# Minibinder substitutions against a GatB/YqeY domain

The target is a GatB/YqeY domain-containing protein from Pseudomonadota.

Target sequence: MSLFDQLNEEMKLAMRAKDKPRLGVIRMAVSAIKLAKIDNQAEMSEADVLALITKMIKQRKESVAMFTDGGRDDMAANEQAEILVLEEFLPQALSADEIAQLIADAIAQTGAASMADMGKVMGILKPQMQGKADLGQVSGQVRAALNA

Starting binder: SEEERRAREKAEAEEALDNVMDAVMGILDEYEDAKNIRAKKAIRRSVAKAARQAKRLGRAIQSGDEPFVDVARALRRVRRRLLRALRRFRRAQ

Predicted complex (target, then binder):
Amino acid sequence: MSLFDQLNEEMKLAMRAKDKPRLGVIRMAVSAIKLAKIDNQAEMSEADVLALITKMIKQRKESVAMFTDGGRDDMAANEQAEILVLEEFLPQALSADEIAQLIADAIAQTGAASMADMGKVMGILKPQMQGKADLGQVSGQVRAALNA
Amino acid sequence: SEEERRAREKAEAEEALDNVMDAVMGILDEYEDAKNIRAKKAIRRSVAKAARQAKRLGRAIQSGDEPFVDVARALRRVRRRLLRALRRFRRAQ
Repeated sequence: MSLFDQLNEEMKLAMRAKDKPRLGVIRMAVSAIKLAKIDNQAEMSEADVLALITKMIKQRKESVAMFTDGGRDDMAANEQAEILVLEEFLPQALSADEIAQLIADAIAQTGAASMADMGKVMGILKPQMQGKADLGQVSGQVRAALNA
Repeated sequence: SEEERRAREKAEAEEALDNVMDAVMGILDEYEDAKNIRAKKAIRRSVAKAARQAKRLGRAIQSGDEPFVDVARALRRVRRRLLRALRRFRRAQ
């Protein structure tokens, strides 16, 4: 079952359950995928759909930070709830141990010793971690490892 | 009571939002079968605008920062404009 099919099935389930917040998030994802198909004039691959969901999550994480900084914890909680729904459709997330191991392996493979090597390390990590980890947090971990 | 009125107004705004999203999804389904490229580009712009407005106004319902009556009115306007765009799209088929 494709990721788009999973989204459509979950949309039907949310409708039957009258789960309006969940339905709203999933409908936004489905509509965004359909609009992207129009813009590309082509079918979307599994990777394209995954990238779109990841982008939606990233935008909401930015909104969480903005609302929190503005003292709007109620709106931040709403955004976080939407993130949790969208994360249901991502591949299984990498554990903290798996992330640490991949970072260590990438540093070893590149011979990275400083921030100048950051690009090489992240170039190896992005394909391994896309959709399975927060690459912003990973880059912070890589930076910390290189500055030790 | 004031609490009952506010609840009714919120429910009306939520219904108006549902109606916009139903229209958006229905048009996207019709779009897949259409062959007129110029018509497809025109309806795509209308649908994308309506989806952005629905997202913004849905956030307004969640936050309560705007009167629910005003949000519902805005959503009904979004739907009317979207349905006019749909009629133009259908005539182009």

All structures and effects on binding described here are computed predictions, not measurements.

## Helix 2 near target Met28 and Met75

The first mutant carries K55R. Binder Lys55 rests against target Met28, close to the like charge of target Arg60. When K55R is introduced, the predicted complex is far tighter. Arg55 keeps both neighbours and adds salt bridges to target Glu79 and Glu82, so its longer reach probably explains the gain in this background. This mutant becomes the parent.

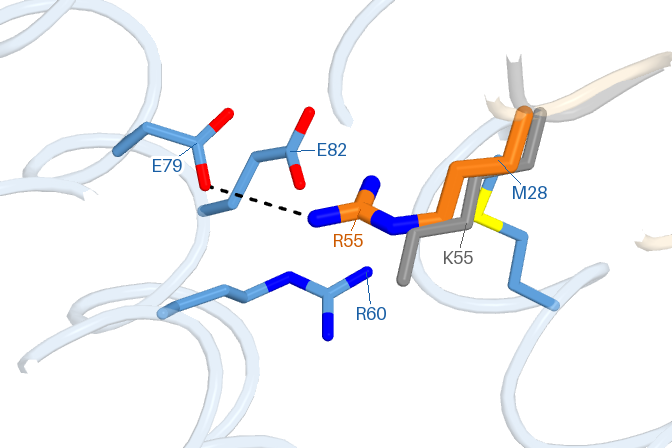
K55R with target Met28, Arg60, Glu79 and Glu82, showing the old side chain in gray, the new one in orange and target residues in blue. Only one of the repeated predictions is pictured each time, with dashes for its possible hydrogen bonds; the text counts only contacts that most of the models share.

Q62R replaces a glutamine touching target Met75 and Asn78. Predicted binding after Q62R is worse than the parent's. Arg62 keeps Asn78 and pairs with target Glu82 but leaves Met75, while target Met28 trades binder Arg55 for Met21. The new arginine may compete with Arg55 for Glu82. Gln62 stays.

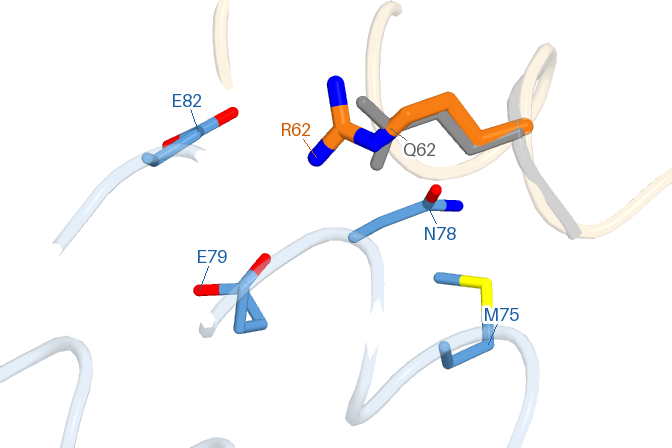
Q62R with target Met75, Asn78, Glu79 and Glu82.

## Helix 1 near target Arg27

M21F alters a methionine that only grazes target Arg27 and Ser31. Carrying M21F, the binder is expected to attach less firmly. The ring settles against target Arg27 and Met28, but binder Met25 loses target Met11 and binder Gln62 loses target Asn78. A rigid ring may shift how the helices sit, and Met21 stays.

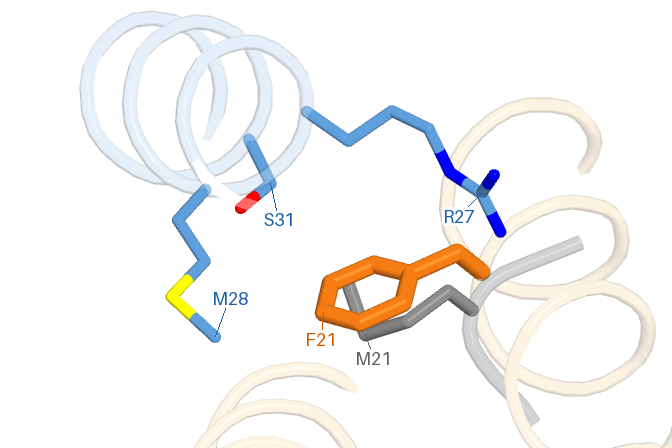
M21F with target Arg27, Met28 and Ser31.

## Along helix 2

Q53E changes a glutamine with no consistent target partner. With Q53E introduced, the modelled complex is essentially no different. Glu53 also finds no partner, so its charge is probably too remote to matter. The parent is unchanged.

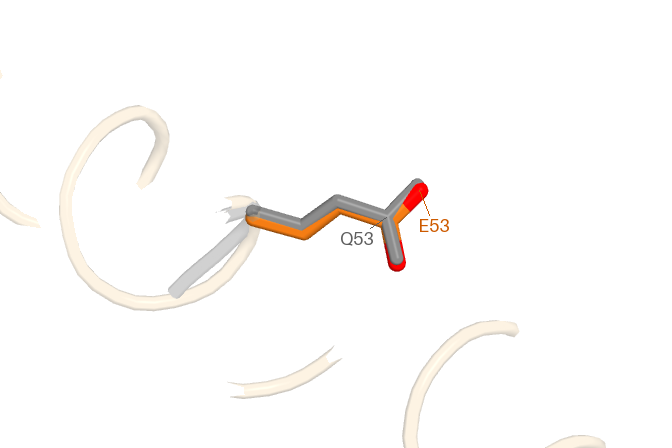
Q53E, with no target residue near enough to draw.

R59T replaces an arginine that hydrogen-bonds to target Ser63 and pairs with target Glu79. Computed binding after R59T falls below the parent's. Thr59 merely brushes target Met75 and Glu79, and seems too short, as well as uncharged, to replace those polar links. Arg59 stays.

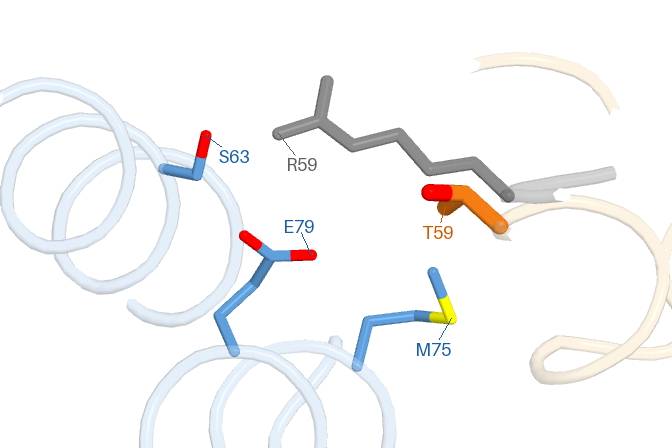
R59T with target Ser63, Met75 and Glu79.

R44K exchanges an arginine that forms a salt bridge with target Asp39. With R44K, the binder is predicted to attach about as firmly. Lys44 keeps the bridge and lies along target Leu35 and Ile38, suggesting that either long cation serves. The parent keeps Arg44.

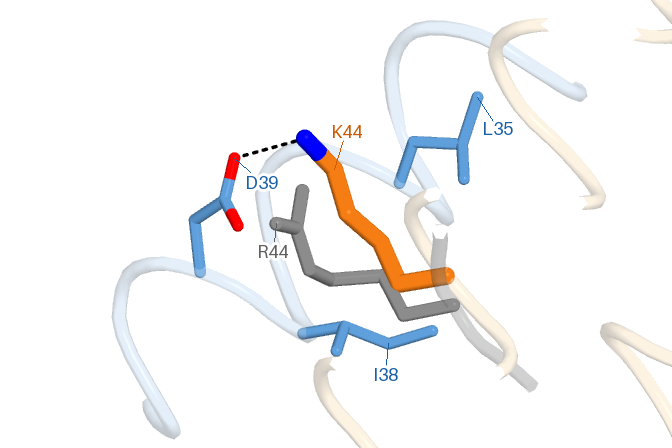
R44K with target Leu35, Ile38 and Asp39.

R55W replaces the arginine that touches target Met28 and bridges to target Glu79 and Glu82. When R55W is introduced, the predicted complex is about as tight. Trp55 gives up the bridges but covers target Met28, Ser31, Ala32 and Leu35, with a hydrogen bond to Ser31. Among other shifts, binder Arg59 picks up Glu82. The new packing plausibly offsets the lost charge pairs. Arg55 stays.

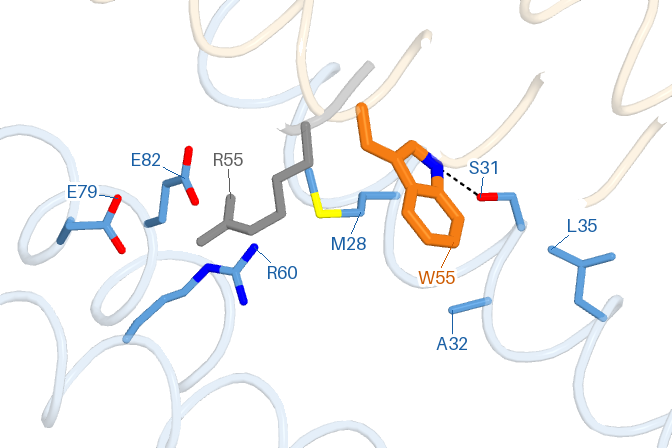
R55W with target Met28, Ser31, Ala32, Leu35, Arg60, Glu79 and Glu82.

A51V enlarges an alanine that makes no lasting target contact. Predicted binding after A51V is better than the parent's. Val51 lightly meets target Met28 and Ser31, and Met28 now lies against binder Met21 instead of Arg55. Valine may fill a small gap, though such light contacts explain the gain only partly. A51V/K55R becomes the parent.

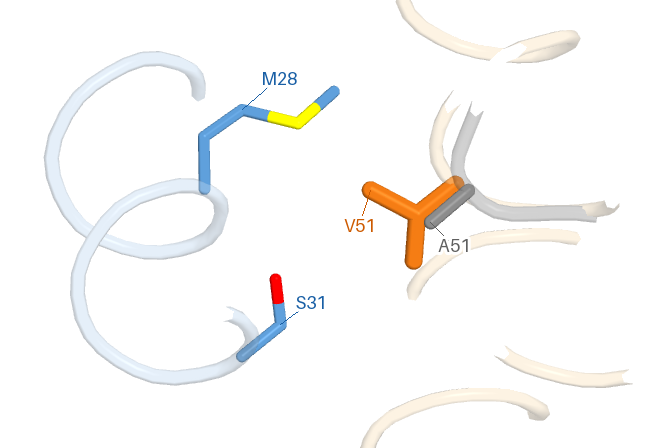
A51V with target Met28 and Ser31.

## Helix 1 near target Lys34 and Ile38

L28F changes a leucine seated against target Ser31, Lys34 and Leu35. Carrying L28F, the binder is expected to hold with similar firmness. Phe28 also reaches target Ile38, and binder Ala48 and Arg55 gain packing, but binder Asp29 loses its bridge to Lys34. These changes may cancel. Leu28 stays.

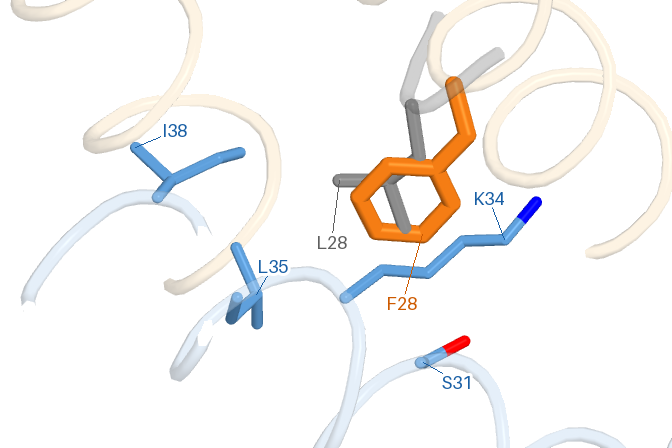
L28F with target Ser31, Lys34, Leu35 and Ile38.

Y31I replaces a tyrosine leaning on target Ile38. When Y31I is introduced, the modelled complex is tighter. Ile31 keeps that contact, while binder Lys40, Lys41 and Ala48 now meet target Ile38, Gln41 and Leu35, respectively. The smaller side chain probably lets helix 2 settle closer. Y31I/A51V/K55R becomes the parent.

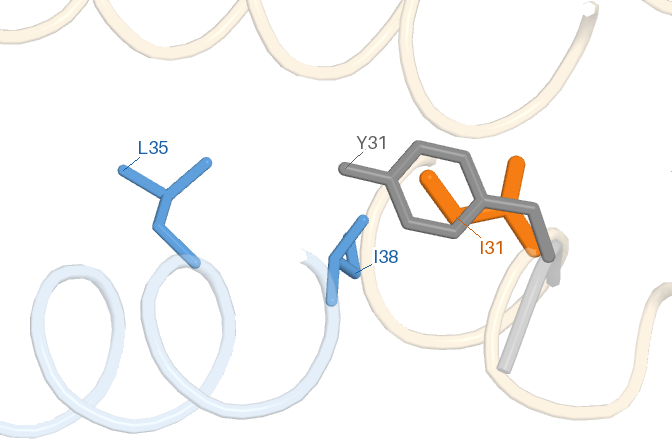
Y31I with target Leu35 and Ile38.

D29A changes an aspartate paired with target Lys34. Computed binding after D29A is on par with the parent's. Ala29 only skims Lys34, and binder Ala48 loses target Leu35. The salt bridge appears to add little, perhaps because water competes for it. Asp29 stays.

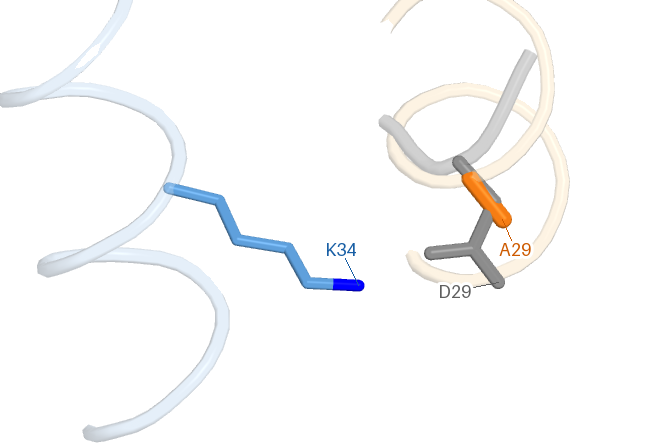
D29A with target Lys34.

## Helix 2 near target Ile38 and Gln41

K40Y replaces a lysine lying against target Ile38. With K40Y, the binder is predicted to attach less firmly. Tyr40 still touches Ile38, but binder Lys41 loses target Gln41. The ring may fit this edge less well than a flexible chain, although the contacts do not settle the cause. Lys40 stays.

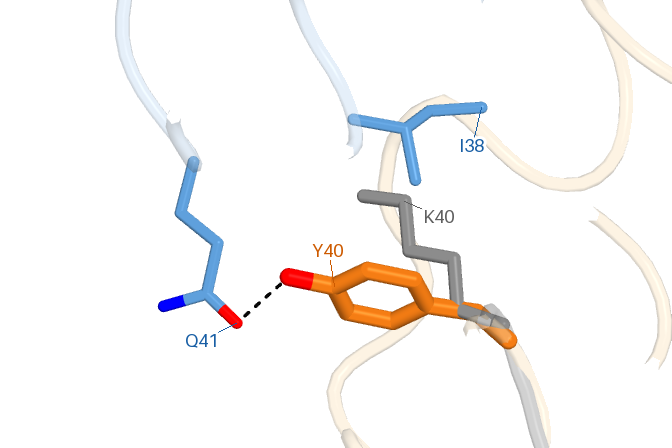
K40Y with target Ile38 and Gln41.

I37P changes an isoleucine in faint contact with target Gln41. Once I37P is introduced, the computed complex is much the same. Pro37 has no regular partner, and binder Lys41 again loses Gln41, which suggests that this contact matters little by itself. Ile37 stays.

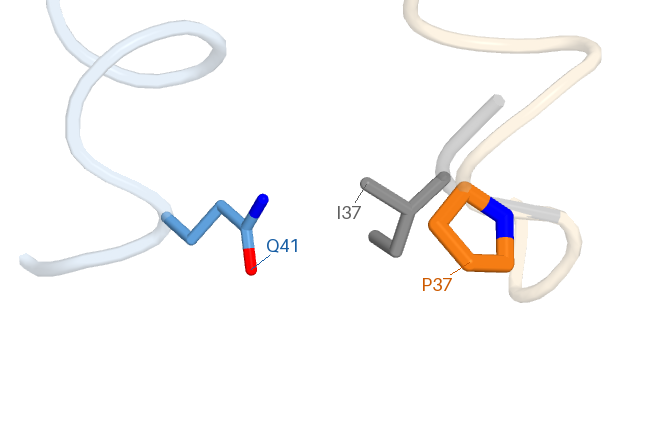
I37P with target Gln41.

## Charged positions on both helices

R55K restores lysine in place of the arginine bridging target Glu79 and Glu82. Predicted binding after R55K is level with the parent's. Lys55 loses the bridges and remains near target Arg60. The contacts do not explain why arginine mattered so much earlier; with Ile31 and Val51 present, the binder may depend less on these bridges. Arg55 stays.

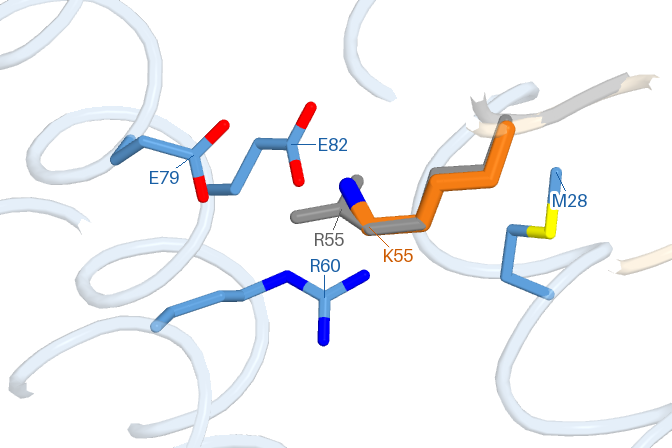
R55K with target Met28, Arg60, Glu79 and Glu82.

D29Y puts a ring in place of the aspartate paired with target Lys34. Carrying D29Y, the binder is expected to attach about equally firmly. Tyr29 makes no stable target contact and binder Ala48 loses target Leu35, while binder Glu32 takes over the bridge to Lys34. As with alanine, the charge at position 29 seems dispensable. The parent is unchanged.

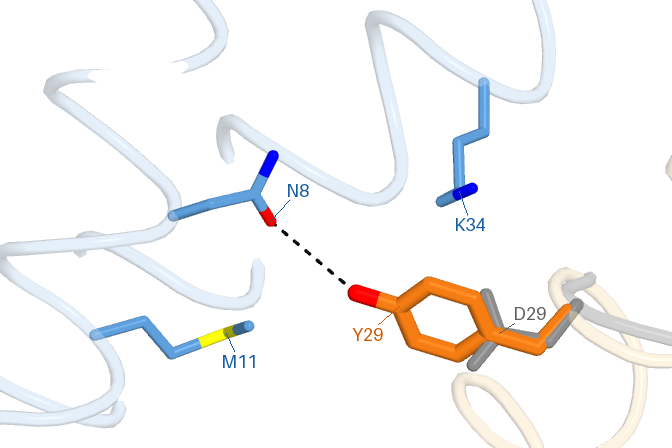
D29Y with target Asn8, Met11 and Lys34.

## The whole interface

The best design of the series is Y31I/A51V/K55R. It is predicted to bind far better than the start, and its interface is modelled with confidence.

Final binder: SEEERRAREKAEAEEALDNVMDAVMGILDEIEDAKNIRAKKAIRRSVAKAVRQARRLGRAIQSGDEPFVDVARALRRVRRRLLRALRRFRRAQ

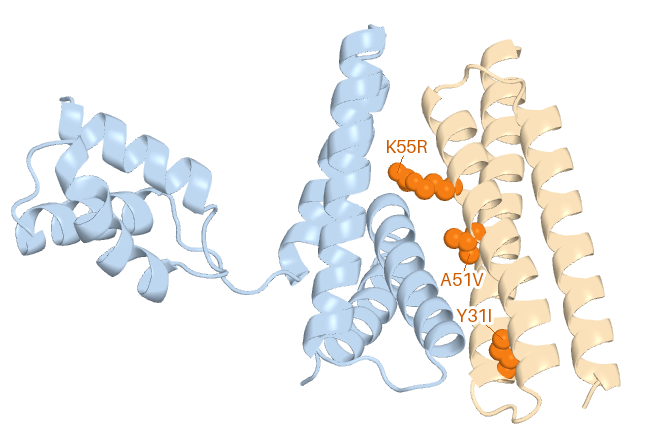
The final complex, with the target in pale blue, the binder in pale orange and the side chains of Y31I/A51V/K55R as orange spheres.

The predictions favor aliphatic side chains along the target helix running from Arg27 to Ile38. Binder Met21, Met25, Leu28 and Ile31 supply them from helix 1, and Val47, Ala48 and Val51 from helix 2. Isoleucine is preferred to tyrosine at 31, and valine to alanine at 51.

Around this strip, the models favor complementary charge. Binder Asp18 and Asp22 pair with target Arg27, and binder Asp65 with target Arg72, though none of these is varied here. Arginine or lysine at binder position 44 suits target Asp39, and the long Arg59 reaches target Ser63 and Glu79. At binder position 55, arginine is strongly favored over lysine in the starting background, where tryptophan matches it, but lysine does as well once Ile31 and Val51 are present.

The predictions argue against phenylalanine at binder position 21, tyrosine at 40, threonine at 59 and arginine at 62. They are indifferent to the substitutions tried at 28, 29, 37 and 53.